User: The target is the putative 40S ribosomal protein S12 from Entamoeba invadens IP1.

Target sequence: MSEENGEAQVAQEVEQVEELSQELKDIKEVLKQAKVQCTLIKGLKQSLKFIENDNALYAFIAEDLDEEDYKKLITALCKEKNIKIVKVPQKSQLAEWTSQAKVNAEGKVVRSTKCSCAVIGKRIRMSDELKRMQAKVQA

Starting minibinder: MSEKEREVIRLLVIFFLILIERVLAEKSPDYRKDIERYRRRLKNVTSLEEIIKFMREEVNLSGKEFRRVSRRLRIFYRAFKKMINN

The predicted pose of the binder on its target:
Amino acid sequence: MSEENGEAQVAQEVEQVEELSQELKDIKEVLKQAKVQCTLIKGLKQSLKFIENDNALYAFIAEDLDEEDYKKLITALCKEKNIKIVKVPQKSQLAEWTSQAKVNAEGKVVRSTKCSCAVIGKRIRMSDELKRMQAKVQA
Amino acid sequence: MSEKEREVIRLLVIFFLILIERVLAEKSPDYRKDIERYRRRLKNVTSLEEIIKFMREEVNLSGKEFRRVSRRLRIFYRAFKKMINN
Repeated sequence: MSEENGEAQVAQEVEQVEELSQELKDIKEVLKQAKVQCTLIKGLKQSLKFIENDNALYAFIAEDLDEEDYKKLITALCKEKNIKIVKVPQKSQLAEWTSQAKVNAEGKVVRSTKCSCAVIGKRIRMSDELKRMQAKVQA
Repeated sequence: MSEKEREVIRLLVIFFLILIERVLAEKSPDYRKDIERYRRRLKNVTSLEEIIKFMREEVNLSGKEFRRVSRRLRIFYRAFKKMINN
């Protein structure tokens, strides 16, 4: 038993984490681009309304969403509308990546607290990050 | 009624209230009170037809609005059943 075996195992774990992080980095950048381009809808009810109006390109759903009924409803609606769902591991990540900075009465920057679901619109401009995300979702 | 069918109907009520909220918001500033009352009235429904009967009798819709919402409910009833049974 040598440190070389331990180092090889650690290197493999880091590489696997970086691969997952790269997919999540692309998702994060796509959400940022949608926000900048004013085509990001967030919130379970608002997302459902947007999807029902046939404006949605992708839905993003947190895997740890505790609102199972809304998750199932969005899933069924996306399936009927042929909208692909992109899974984000934690709603805290989705909330961070979709949040908008606000300034409270005390002058401090605060962010929106929760986001279990977000949707981006069909008018989003193509980017390298969006292309990579699309390839992973469609595969 | 099976647990799966109960879940389908619960999801359908949520979807129904979303559809109706859009219509009522154009008609009345008090629509949020109406939506909450409808939610309570629909808590124990067991079928799509009970939801449609409730809409016919209790919600102020035009004939066109009623037919449109009914059609969407039927489409999504099938989608919810497929999703939950798979």

Reply: The structures and binding effects here are all model predictions, so experiments might show something different.

User: What does the first step, E21R in the binder, do?

Reply: E21, on the binder's helix 1, forms a salt bridge with target K45. With arginine there, the design ranks far lower and has no reliable placement on the target. The likely reason is that reversing the charge turns attraction to the lysine into repulsion. The starting design remains the parent sequence, the one on which the next change is made.

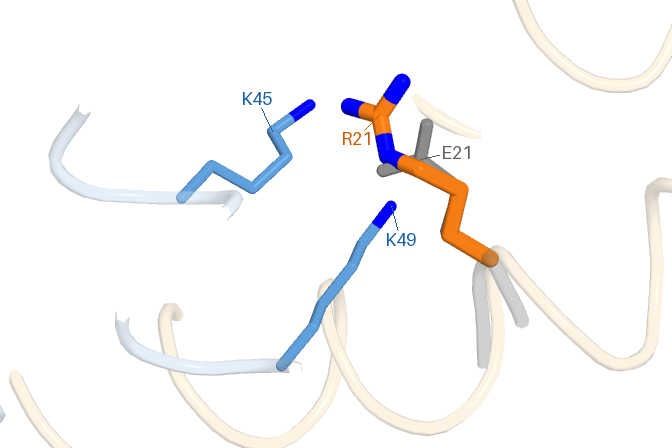
Binder change E21R near target K45 and K49, overlaid on the parent's pose, with the old side chain gray, the new one orange and target residues blue. These views use one predicted model apiece and draw its polar contacts as dashes; some don't hold up in repeat predictions, and the text doesn't count them.

User: What about R10F together with F76Y?

Reply: Binder R10, on helix 1, makes a salt bridge with target D69, while F76, on helix 4, rests against target L77 and E80. The pair is predicted to be harmful and is dropped. F10 lies against D69 without the charge pairing, and Y76 keeps L77 but loses E80. The missing salt bridge may matter, though this step cannot separate the two changes.

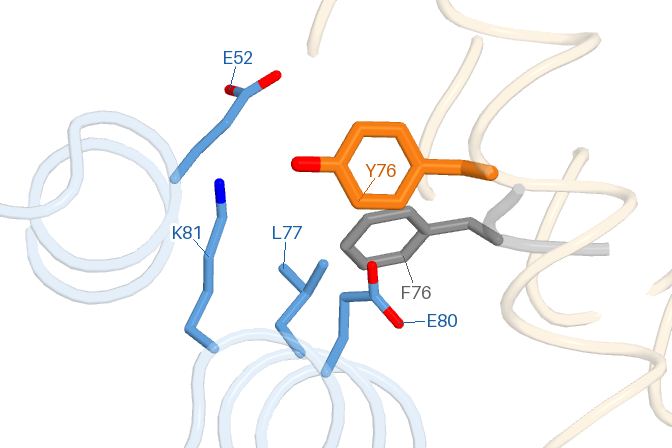
Binder change F76Y with target E52, L77, E80 and K81.

User: How do E21D and M83L fare together?

Reply: Binder E21 pairs with target K45, and M83, on helix 4, lies against target K72 and A76. This variant is expected to be a much weaker binder, and its position on the target is uncertain. Aspartate keeps the charge but may fall short of the lysine, while branched leucine may fit less well than flexible methionine. Either could be responsible, and neither is kept.

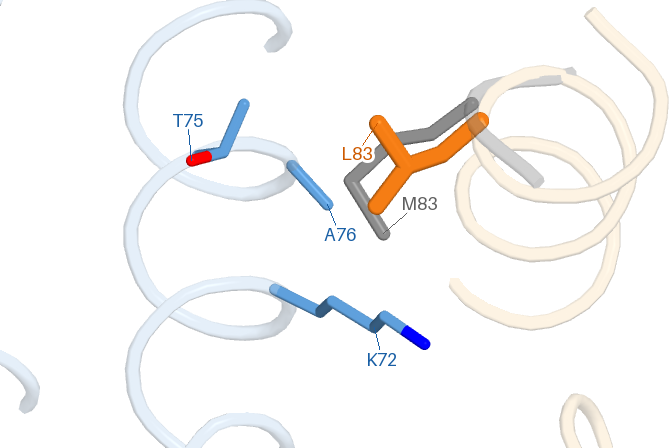
Binder change M83L beside target K72, T75 and A76.

User: And L11F?

Reply: L11, on binder helix 1, sits against target D69 and K72. Phenylalanine ranks far lower than the parent sequence. No dependable complex emerges to show its contacts, but a rigid aromatic ring plausibly needs more room than this spot offers, so leucine stays.

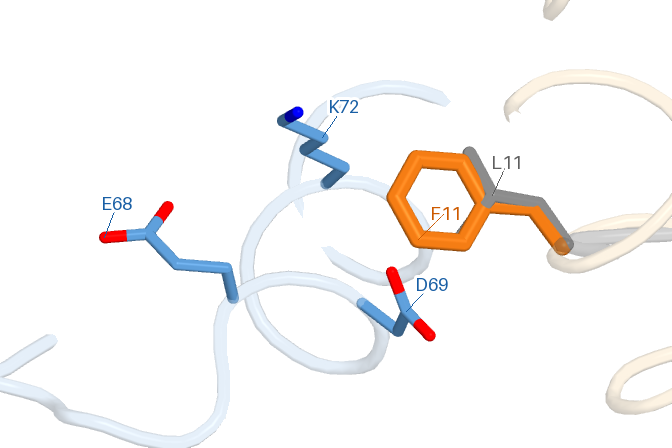
Binder change L11F, overlaid on the parent's pose, near target E68, D69 and K72.

User: What happens with F76W?

Reply: Binder F76 touches target L77 and E80. Tryptophan is expected to give a weaker binder and is set aside. It keeps those neighbours, reaches target K81 and hydrogen-bonds to target E52. However, binder L19 loses E52, and binder R22 loses its hydrogen bond to target N53 and comes near the like charge of target K49. The larger ring seems to gain its contacts at the expense of helix 1.

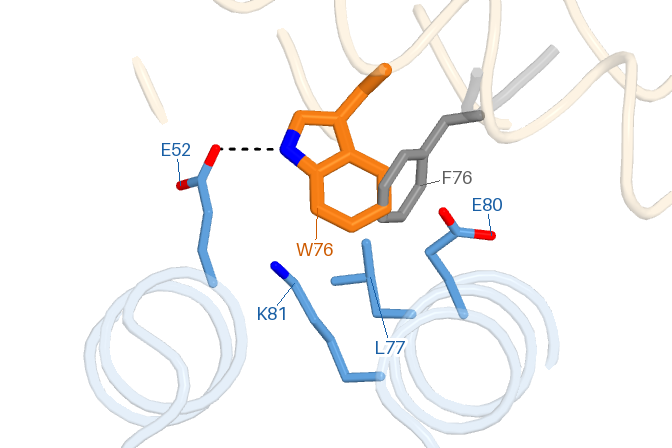
Binder change F76W among target E52, L77, E80 and K81.

User: What about A25S with A79V?

Reply: Neither binder alanine, A25 on helix 1 or A79 on helix 4, is in steady contact with the target. The variant ranks higher and becomes the parent sequence. S25 still has no consistent partner, and V79 just grazes target A76. Valine may add some nonpolar cover at the edge of the interface, but such a light contact explains little, and neither change can be credited alone.

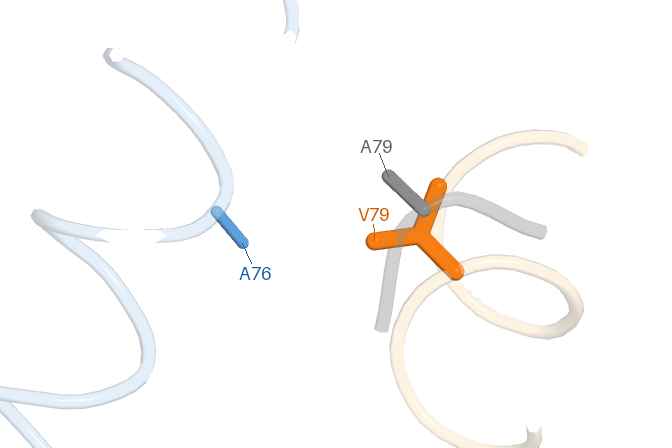
Binder change A79V next to target A76.

User: How does I18F compare with that parent?

Reply: I18, on binder helix 1, nestles against target L48. The change is predicted to be harmful, so isoleucine stays. F18 touches target L48 and K49, but other helix 1 contacts disappear: binder I14 with target L73, L19 with target E52, and the packing of E21 against target K49. The ring may prop the helix away from the surface.

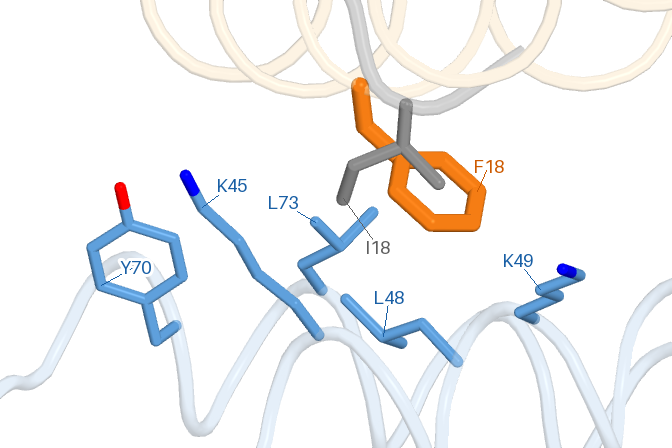
Binder change I18F with target K45, L48, K49, Y70 and L73.

User: What does R72K do?

Reply: R72, on binder helix 4, forms salt bridges with target E52 and E80, close to the like charge of target K81. The lysine variant ranks far lower, with no trustworthy binding arrangement, and is discarded. Positive charge alone appears insufficient. Arginine's broad guanidinium group can probably span the glutamates in a way that lysine's single amino group cannot.

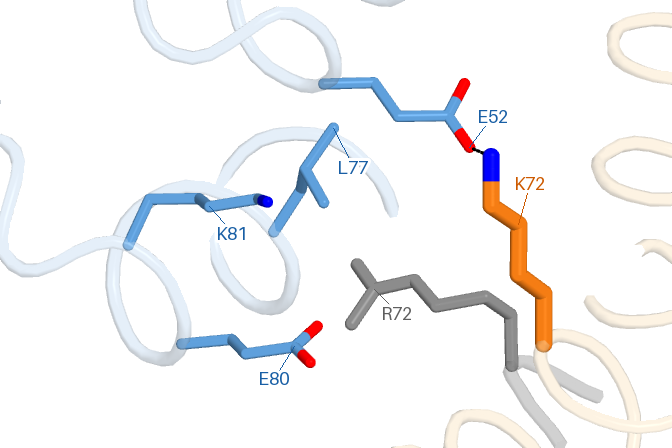
Binder change R72K near target E52, L77, E80 and K81.

User: And I18H?

Reply: Binder I18 supplies a nonpolar contact to target L48. With histidine, the design is expected to be a far weaker binder, and the parent sequence stands. H18 still meets L48, but binder I14, L19 and E21 lose the same packing as with phenylalanine. A flat ring seems to suit this site poorly, and histidine's polarity may add a further cost beside a leucine.

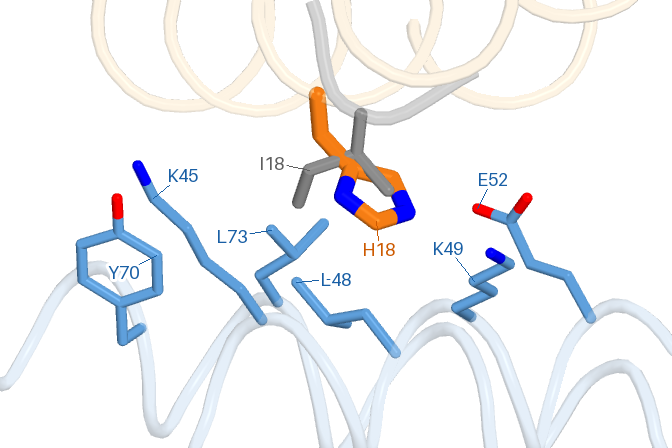
Binder change I18H among target K45, L48, K49, E52, Y70 and L73.

User: What comes of combining R10K and F76W?

Reply: Binder R10 pairs with target D69, and F76 now lies against target A76, L77 and E80. The combination is predicted to be very harmful and is not kept. Its contacts cannot be assigned with confidence. Tryptophan alone ranks lower on the earlier parent, and lysine may engage D69 less well than arginine, but their shares of this loss are unknown.

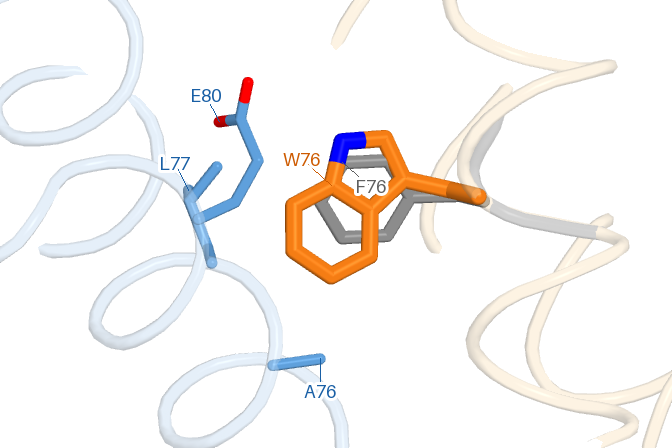
Binder change F76W, overlaid on the parent's pose, with target A76, L77 and E80.

User: How does L19V fare?

Reply: L19, on binder helix 1, leans against target E52. Valine ranks far lower, so leucine is retained. There is no well-defined complex to inspect. Valine is shorter and branches next to the backbone, so it may both fail to reach E52 and make the helix less stable.

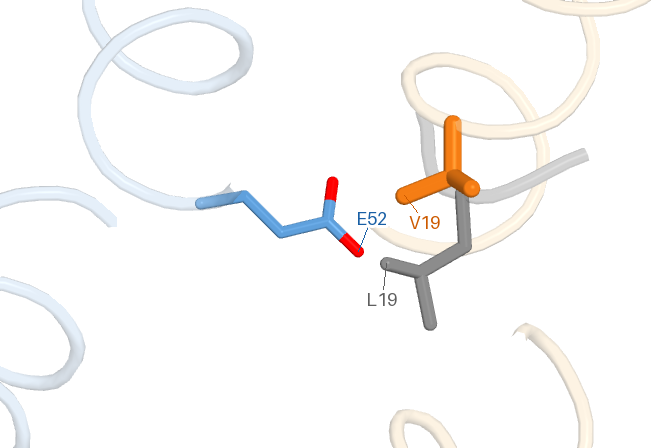
Binder change L19V beside target E52.

User: What about E7G?

Reply: E7, early in binder helix 1, makes a salt bridge with target K72, though it also sits near the negative charge of target D69. A much weaker binder is expected with glycine, and the change is dropped. The variant's placement is unresolved. Losing the bridge and loosening the helix probably outweigh any relief from repulsion.

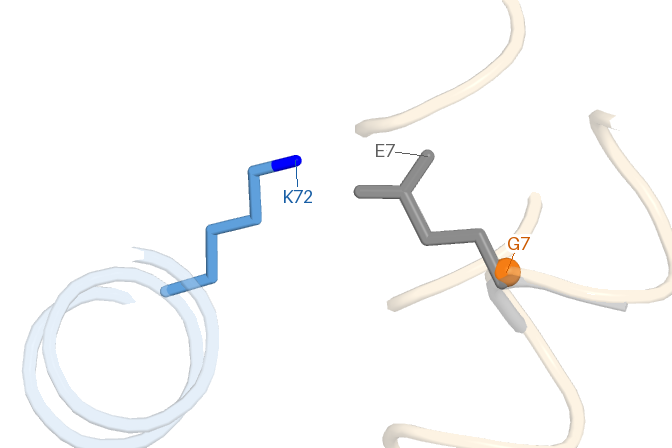
Binder change E7G, overlaid on the parent's pose, near target K72.

User: What happens with F80V?

Reply: F80, on binder helix 4, presses against target L73 and A76. The change is predicted to be helpful and joins the parent sequence. V80 only brushes A76, and binder F76 loses target E80, but helix 1 gains packing: E7 against target K72, R10 against target D69, and I18 against target K49. Removing the bulky ring may let that helix settle closer.

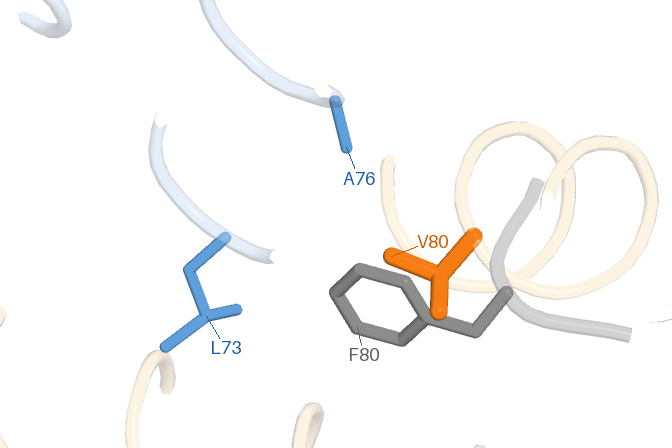
Binder change F80V with target L73 and A76.

User: And R22Q?

Reply: R22, on binder helix 1, hydrogen-bonds to target N53. Glutamine ranks higher and is carried forward. Q22 preserves that bond and also rests against target K49, while binder F15 gains target L77 and binder I75 gains target E80. Binder R10 loses its packing on target D69 but keeps the salt bridge. A neutral amide probably sits more comfortably beside K49 than another positive charge does.

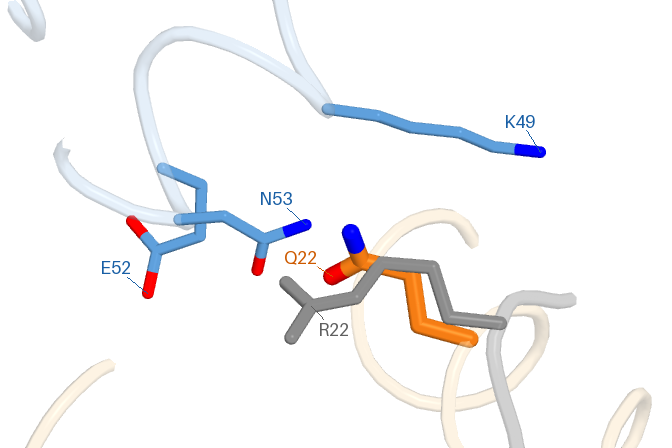
Binder change R22Q near target K49, E52 and N53.

User: What do G63E and F76Y do together?

Reply: Both are on binder helix 4, where G63 has no lasting target contact and F76 now covers target L73, A76 and L77. The pair ranks lower and is left behind. E63 finds no steady partner, while Y76 keeps the ring's neighbours and adds a hydrogen bond to the backbone of L73. That bond may not repay the cost of burying a hydroxyl in a nonpolar patch, although G63E could also contribute.

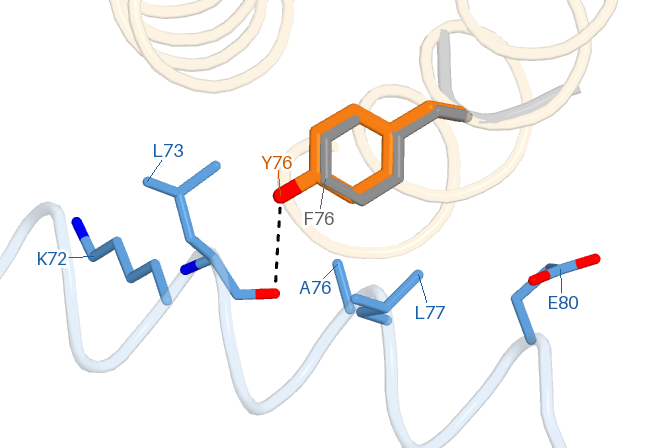
Binder change F76Y among target K72, L73, A76, L77 and E80.

User: How about K81R in the binder?

Reply: Binder K81, on helix 4, does not consistently touch the target. The change is predicted to be harmless, ranking about level with the parent sequence, which stays as it is. R81 makes no steady contact either, so exchanging one positive side chain for another here presumably matters little.

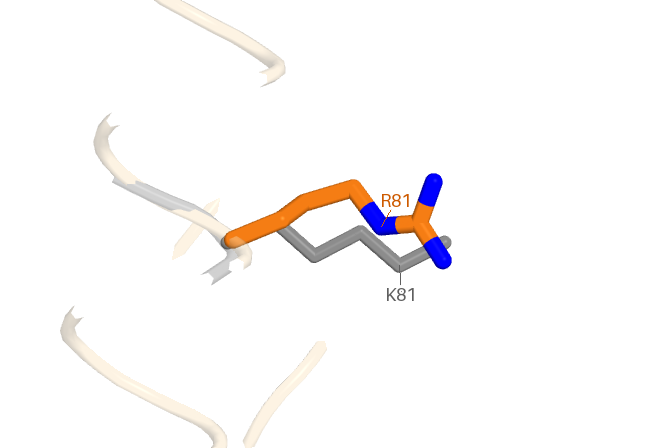
Binder change K81R, with no target residue near enough to draw.

User: What does R10Y do?

Reply: Binder R10 still holds its salt bridge to target D69. Tyrosine is predicted to be strongly harmful and is not adopted. The variant cannot be placed reliably, but the likely cost is the lost charge pairing, which a neutral ring cannot replace. As a lone change, it gives clearer evidence for arginine than the paired steps involving R10F and R10K.

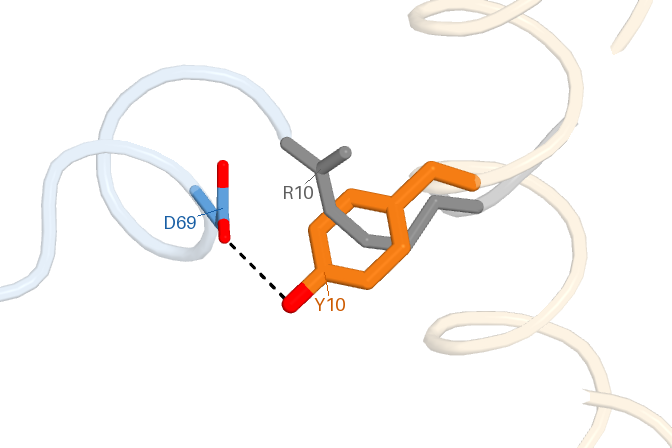
Binder change R10Y next to target D69.

User: And E21G with M83V?

Reply: Binder E21 now forms salt bridges with target K45 and K49, and M83 lies across target K72, T75 and A76. This variant ranks far lower and is dropped, with no clear bound arrangement. Glycine removes the charge and may weaken the helix, while valine lacks methionine's reach. Either or both could account for the loss.

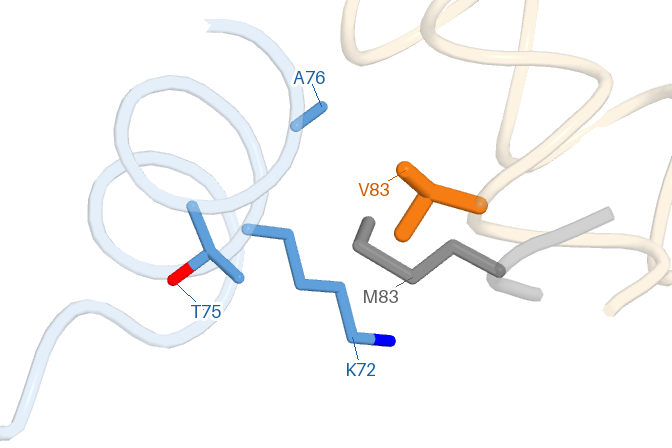
Binder change M83V beside target K72, T75 and A76.

User: Which design is best overall?

Reply: It is the parent sequence carrying R22Q, A25S, A79V and F80V. It ranks far higher than the start, and its interface is predicted with confidence.

Final sequence: MSEKEREVIRLLVIFFLILIEQVLSEKSPDYRKDIERYRRRLKNVTSLEEIIKFMREEVNLSGKEFRRVSRRLRIFYRVVKKMINN

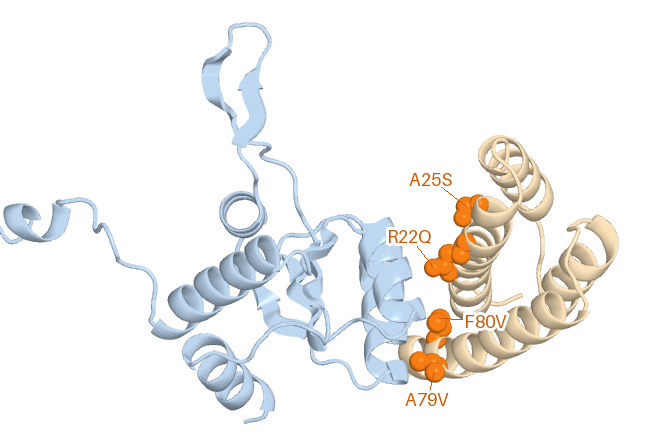
The whole final complex, with the target pale blue, the binder pale orange and side chains that differ from the start as orange spheres.

User: What does this target want from a binder?

Reply: The predictions favor a nonpolar centre bordered by matched charges, presented by binder helices 1 and 4. Binder E7 pairs with target K72, R10 with target D69, E21 with target K45 and K49, and R72 with target E52 and E80. Shape appears to count along with charge, since even lysine ranks far lower at binder position 72. At position 22, beside target K49, neutral glutamine is preferred to arginine for bonding to target N53.

For packing, they favor medium-sized aliphatic side chains at binder L11, I18 and L19, and phenylalanine at position 76 over target L73, A76 and L77. The smaller valine is preferred at binder position 80. Binder V79 and M83 cover the area around target A76, though the evidence for each comes only from paired changes.

The predictions argue against breaking the salt bridges, placing rings at binder positions 11 or 18, shortening L19 and enlarging F76. A bigger side chain can gain contacts of its own while its neighbours lose theirs, so the favored residues are those that appear to let both helices sit against the target together.